The target is a DUF2188 domain-containing protein from Pseudomonadales.

Target sequence: METYHITREANRWLLREEGDPRVLIETASREAALEQARDYMKLRTATVKVHGSDGEVEEERHYPQEQNPRATGG

Starting binder: SNFINLKNAEEIIAEAKGHLFEIKIGEDEEGYKVIQVRIIARKLSKEAIRAAKEFLSEYLKERGEDIRDYEIIFRRN

Folding the sequences together gives this model.
């Protein structure tokens, strides 16, 4: 299970895996970052920590490991 | 604005181990199972998250469901 962070840097919102400097998702808004992260995480068991402007974690999202693809869209 | 709009949401107010929670259990617009937990606290603590998960695990088990089928979003007040 991996931990990821969504942080604000200047006027951009970034998703990175904890301990990895690579930017996985970069968006103009918090809402877009959250939406794209949800799509990224649909096949992953992960925790995403969403940081506010003060640097504190405002949200924590827990994603189960991959869902049965044939059960989606229902 | 921080929560996903849920369809057919069940709303629960619960207290466990000194923590107060507002919980919504439902589906996102694509039909995926989602739980939203608002922890009534100044900070989002590991203890509060653990307490909420323990409550939800038992709540869902009593209904024949598994908490691991859900995306769970924890947000502080």
């Amino acid at each position: 299970m991996e931990t990821y962070h969504i942080t604000r840097e200047a006027n951009r919102w970034l998703l990175r895996e904890e301990g990895d400097p690579r930017v996985l998702i970069e968006t103009a808004s918090r809402e877009a970052a959250l939406e794209q992260a949800r799509d990224y995480m649909k096949l992953r068991t992960a925790t995403v920590k969403v940081h506010g402007s003060d640097g504190e974690v405002e949200e924590e999202r827990h994603y189960p490991q991959e869902q049965n693809p044939r059960a989606t869209g229902g | 604005s921080n929560f996903i709009n849920l369809k057919n949401a069940e709303e629960i107010i619960a207290e466990a181990k000194g923590h107060l929670f507002e919980i919504k259990i439902g589906e996102d617009e694509e039909g995926y199972k989602v739980i939203q937990v608002r922890i009534i606290a100044r900070k989002l603590s590991k203890e509060a998250i653990r307490a909420a998960k323990e409550f939800l695990s038992e709540y869902l088990k009593e209904r024949g469901e598994d908490i691991r089928d859900y995306e769970i979003i924890f947000r502080r007040n």

Nothing here is measured: all structures and outcomes are computed predictions.

## Trial 1

Should a binder with E to D at position 30 and I to V at position 72 count as a gain-of-binding variant?

Result: No, predicted binding is neutral. The shorter D30 loses the salt bridge to target K42, while V72 keeps the backbone hydrogen bond to target H62, which needs no particular side chain. The starting binder remains the template, meaning the best design so far, on which each trial builds.

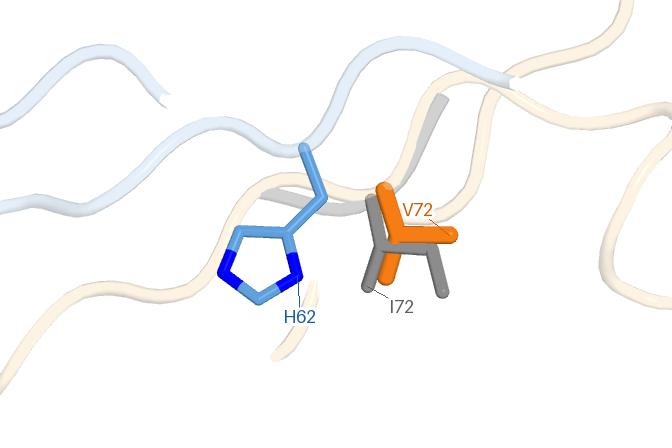
I to V at position 72 beside target H62, with the old side chain gray, the new one orange and the target blue. These views use one predicted model apiece and draw its polar contacts as dashes; the text counts only contacts that most of the models share.

## Trial 2

Is the version with E to T at position 71 and R to L at position 75 a better binder than the template?

Result: No, it is predicted to be poorer. T71 still rests against target Y63, but loses the hydrogen bond to it and both the salt bridge and packing with target R38. L75 keeps the packing against target E59. Losing R38 may matter, though the binder also shifts. Neither swap is kept.

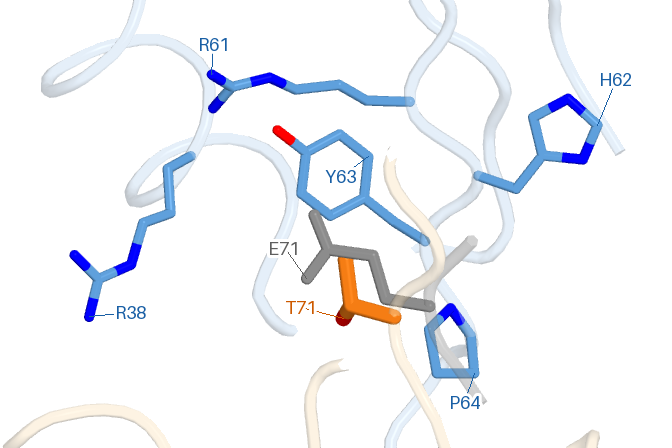
E to T at position 71, with target R38, R61, H62, Y63 and P64.

## Trial 3

What do N to L at position 2, D to G at position 28 and E to Q at position 30 do to the interaction?

Result: They loosen it in the model and are discarded. The binder gives up a hydrogen bond from N2 to target R30, and salt bridges from D28 and E30 to target R38 and K42. Removing acids probably makes it a poorer match for these basic helix residues.

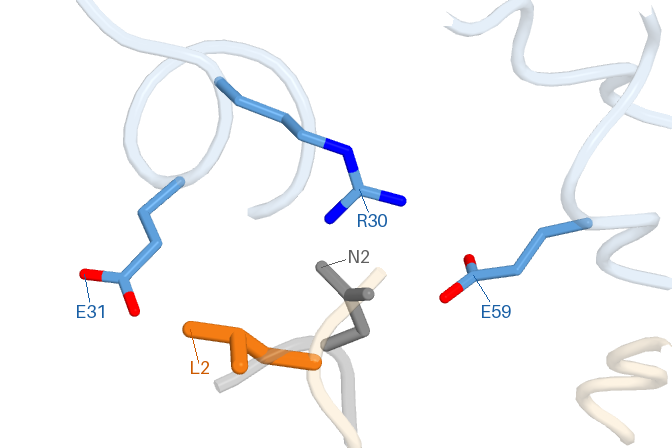
N to L at position 2, with target R30, E31 and E59.

## Trial 4

Do K to E at position 46 and E to K at position 58 make a gain-of-binding variant?

Result: Yes, it gains predicted binding and becomes the template. Neither position in the binder's helix has a lasting target contact beforehand; afterward, E46 grazes target K49 and K58 still has none. Replacing a positive charge with a negative one near a lysine plausibly helps, though the swaps are not tested separately.

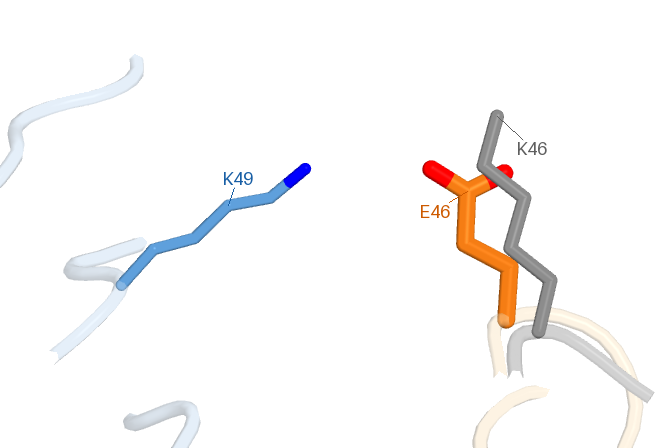
K to E at position 46, with target K49.

## Trial 5

Does the version with I to L at position 4, H to Y at position 19 and R to L at position 75 bind better than the template?

Result: No, it is computed to bind more poorly, and the template stands. L4 loses the packing against target R38, position 19 stays off the interface, and binder E30 loses its salt bridge to target K42. L75 still meets target E59, but appears in a second weaker variant, so arginine may suit that acidic neighbor better.

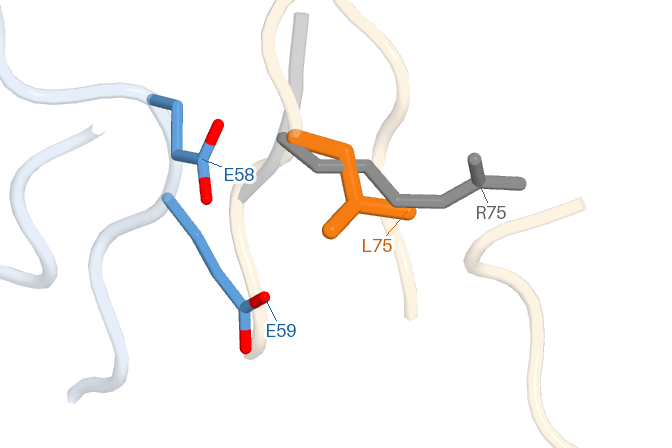
R to L at position 75, with target E58 and E59.

## Trial 6

How do G to N at position 31, I to T at position 49 and D to Y at position 69 affect the interaction?

Result: Nothing notable happens; the predicted interaction holds. The large Y69 settles against target E66, N68 and P69, while the smaller T49 nearly lets go of target E60. Position 31 has no stable partner either way. Gains and losses may cancel, and the template is unchanged.

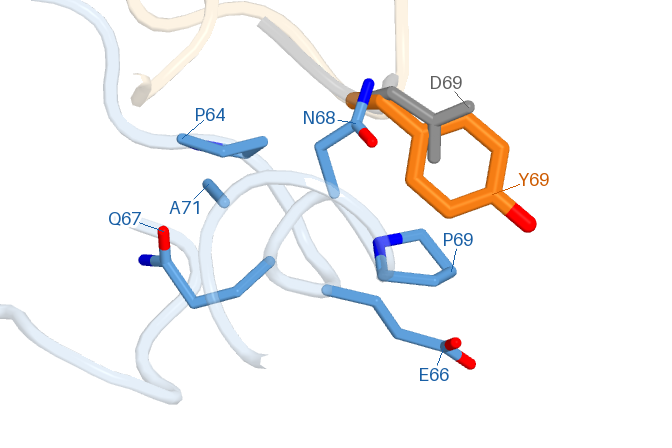
D to Y at position 69, with target residues including E66, N68 and P69.

## Trial 7

Should F to Y at position 3 with K to I at position 53 be considered a gain-of-binding variant?

Result: Yes, it is predicted to gain binding, and both swaps enter the template. The contacts do not readily explain why. Y3 loses the packing against target E31, L34 and R61, and I53 only brushes target H62, where lysine packs and hydrogen bonds. The gain in contact is elsewhere, between binder N2 and target L34.

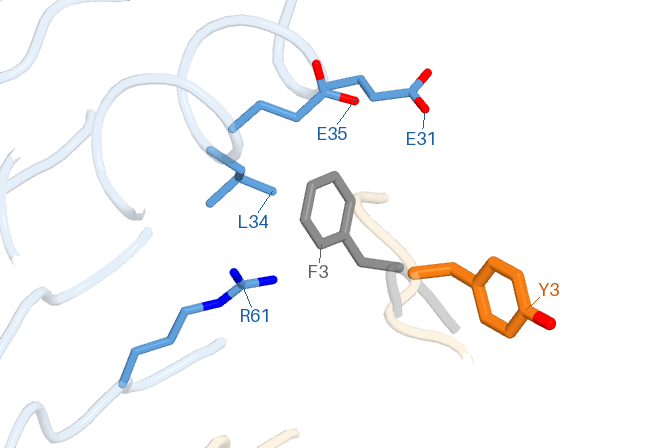
F to Y at position 3, with target E31, L34, E35 and R61.

## Trial 8

Is the binder better than the template with L to F at position 44 and F to R at position 74?

Result: No, it is predicted to be far poorer, and both swaps are dropped. F44 loses hold of target E59. R74 keeps the backbone hydrogen bond to target E60, but not the ring's packing against target E60 and H62. The binder shifts, suggesting that one or both new side chains fit badly along the target's strand.

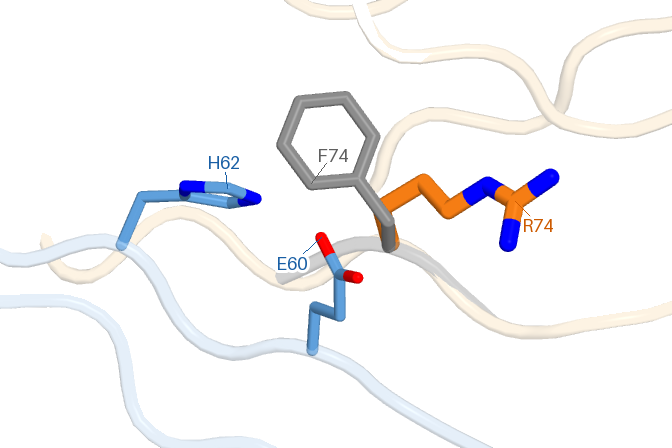
F to R at position 74, with target E60 and H62.

## Trial 9

What happens to the interaction with D to N at position 28, L to M at position 44 and I to R at position 49?

Result: It loosens greatly in the prediction, so the template stays. In the template, D28 forms a salt bridge with target R38, while L44 and I49 lie against target E59 and E60, respectively. The variant cannot be placed reliably, so its contacts are unknown and no single swap can be blamed.

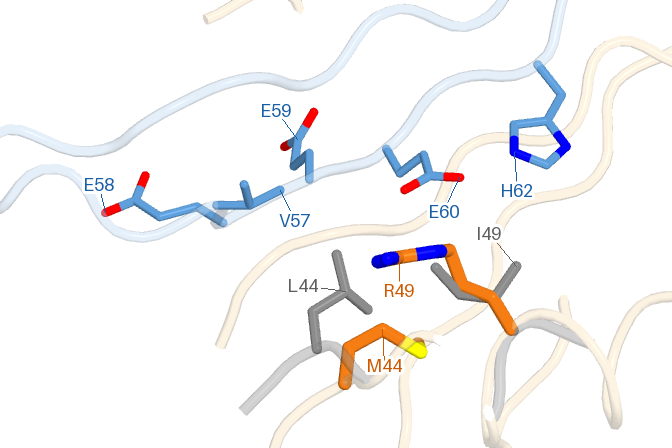
I to R at position 49 and L to M at position 44, overlaid on the template's pose, with target V57 through E60 and H62.

## Trial 10

Do E to Y at position 71 and R to A at position 76 amount to a gain of binding?

Result: No, modelled binding is neutral, and neither is retained. Y71 cannot form the salt bridge to target R38, but it lies against target R38, R61 and Y63 and hydrogen bonds to R61, which may compensate. Position 76 only skims the target before and after.

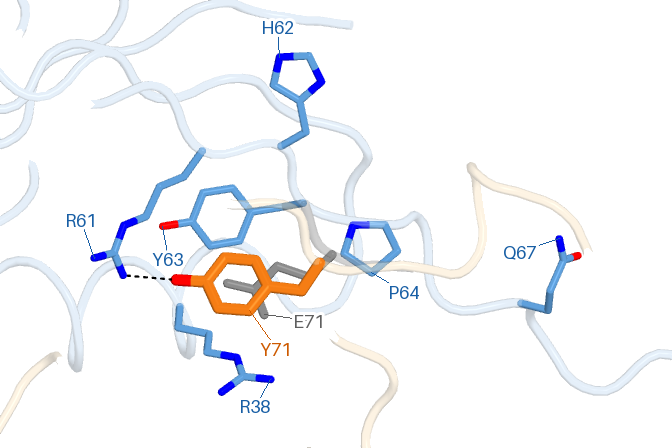
E to Y at position 71, with target residues including R38, R61 and Y63.

## Trial 11

Is the version with Y to N at position 32, E to L at position 71 and F to Y at position 74 better than the template?

Result: No, they are predicted to be on par, and the template remains. N32 gives up tyrosine's packing against target K42, N68 and P69. However, L71 still leans on target R38 and Y63, and Y74 retains the backbone bond to target E60 and packing with H62. These surviving contacts may suffice.

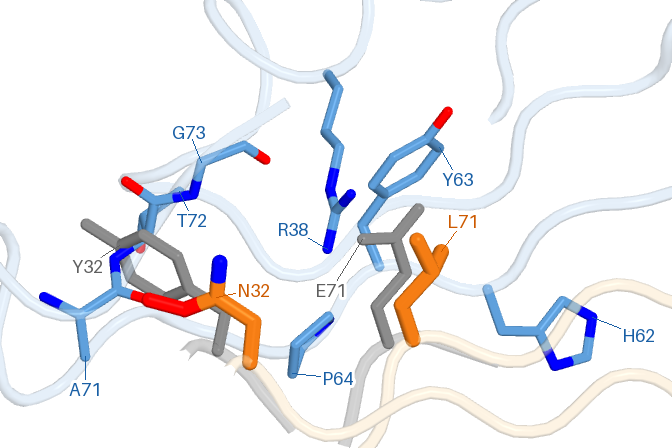
E to L at position 71 and Y to N at position 32, with target residues including R38 and Y63.

## Trial 12

What do Y to R at position 32 and E to Q at position 71 do to the interaction?

Result: They are predicted to loosen it sharply and are set aside. R32 loses tyrosine's packing and brings a positive charge close to target R38. Meanwhile, Q71 touches target Y63 but no longer packs or pairs with R38. Repulsion combined with lost attraction is a plausible cause.

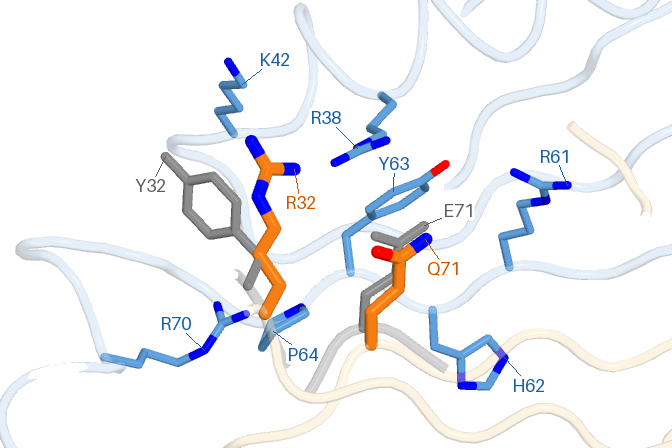
E to Q at position 71 and Y to R at position 32, with target residues including R38, K42 and Y63.

## Trial 13

Is a binder with N to D at position 2, I to T at position 4 and V to Y at position 34 a gain-of-binding variant?

Result: No, it loses predicted binding and is not kept. D2 disengages from target E31 and L34, T4 from target R38, and Y34 loses valine's faint touch on that arginine. New contacts from binder Y3 to target R38 and R61 apparently fail to make up the difference.

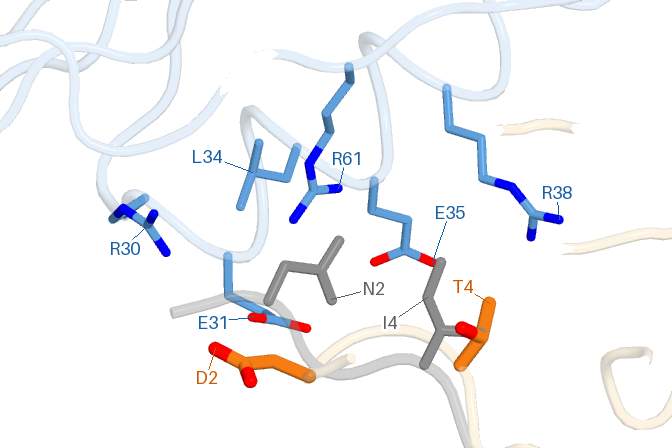
N to D at position 2 and I to T at position 4, with target residues including E31, L34 and R38.

## Trial 14

Do Y to E at position 32 and L to I at position 44 give a better binder than the template?

Result: No, a much poorer one is expected, so the template holds. I44 preserves the packing against target E59, whereas E32 loses target K42, N68 and P69 and only grazes R38. Since asparagine is tolerated at position 32 in trial 11, losing the ring seems an incomplete explanation. The new charge or isoleucine's different branching may contribute.

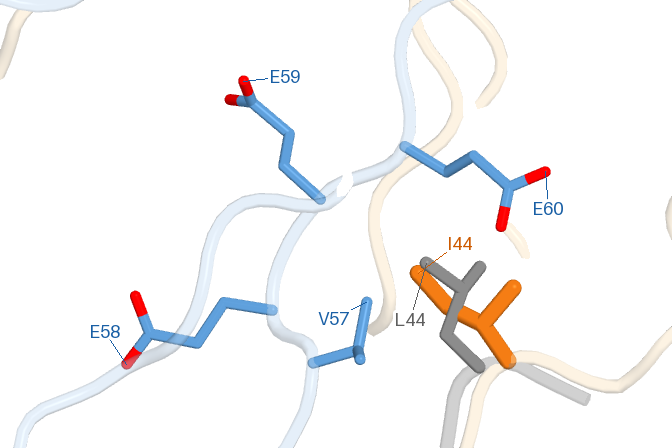
L to I at position 44, with target V57, E58, E59 and E60.

## Trial 15

How does the interaction respond to I to T at position 53 and E to F at position 71?

Result: It holds in the model, with no change of template. T53 loses a marginal contact with target H62. F71 forfeits the salt bridge but spreads across target R38, R61 and Y63, again suggesting that packing can stand in for charge here.

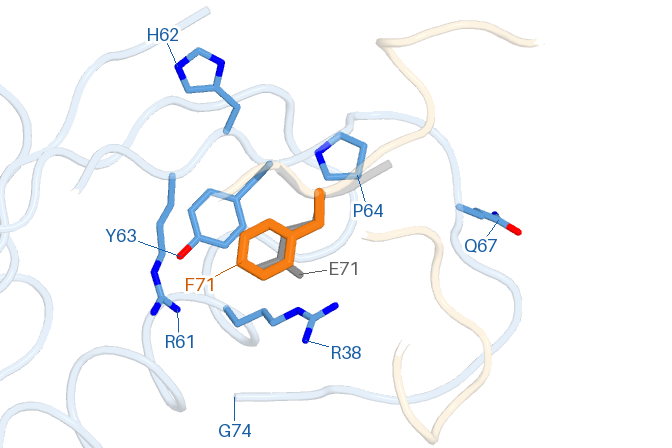
E to F at position 71, with target residues including R38, R61 and Y63.

## Trial 16

Should N to E at position 2, R to L at position 68 and I to Q at position 72 count as a gain-of-binding variant?

Result: Yes, predicted binding rises, and all three swaps are kept. L68 turns a glancing contact with target P64 into packing, a natural match of nonpolar side chains. Q72 keeps the backbone bond to target H62 and now also rests against it. Together these may outweigh the lost packing of position 2 with target E31 and L34, and of binder F74 with target E60.

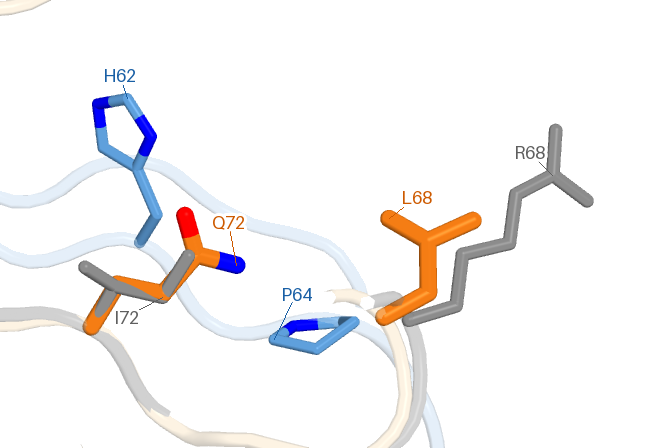
I to Q at position 72 and R to L at position 68, with target H62 and P64.

## What the target wants

The best design carries the swaps from trials 4, 7 and 16. It is predicted to bind far better than the start, with a confidently modelled interface.

Final binder: SEYINLKNAEEIIAEAKGHLFEIKIGEDEEGYKVIQVRIIARKLSEEAIRAAIEFLSKYLKERGEDILDYEQIFRRN

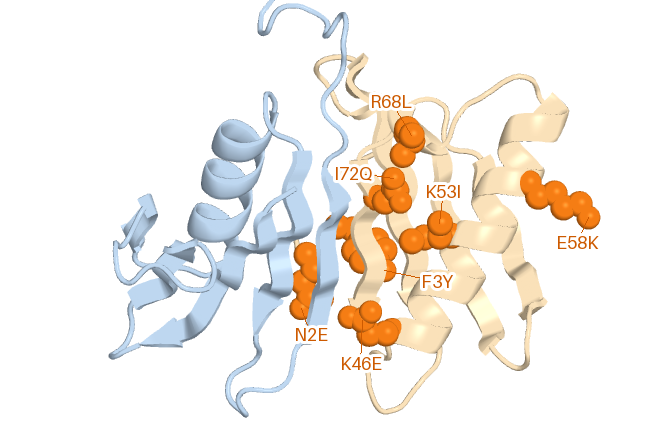
The final complex, with the target pale blue, the binder pale orange and side chains that differ from the start as orange spheres.

The predictions favor a binder strand that pairs with the target's strand, with backbone hydrogen bonds from binder Q72, F74 and R76 to target H62, E60 and E58, respectively. Around it, they favor an aromatic ring at position 74, arginine at 75, and nonpolar side chains: L44 and I73 against target E59, I49 against target E60, and L68 against target P64.

They also favor acids facing the target's basic residues: binder D28 and E71 at R38, E30 at K42, and E46 at K49. Binder I4 and Y32 add packing against target R38 and K42, although these contacts and the E30 bridge also vanish in neutral variants. Position 71 appears to accept tyrosine, phenylalanine or leucine, which all still reach target R38.

The predictions argue against a charge of either sign at binder position 32, threonine or glutamine at 71, leucine at 75, arginine at 49 or 74, and replacing I4, D28 or L44. Because every trial combines swaps, each of these preferences is an inference.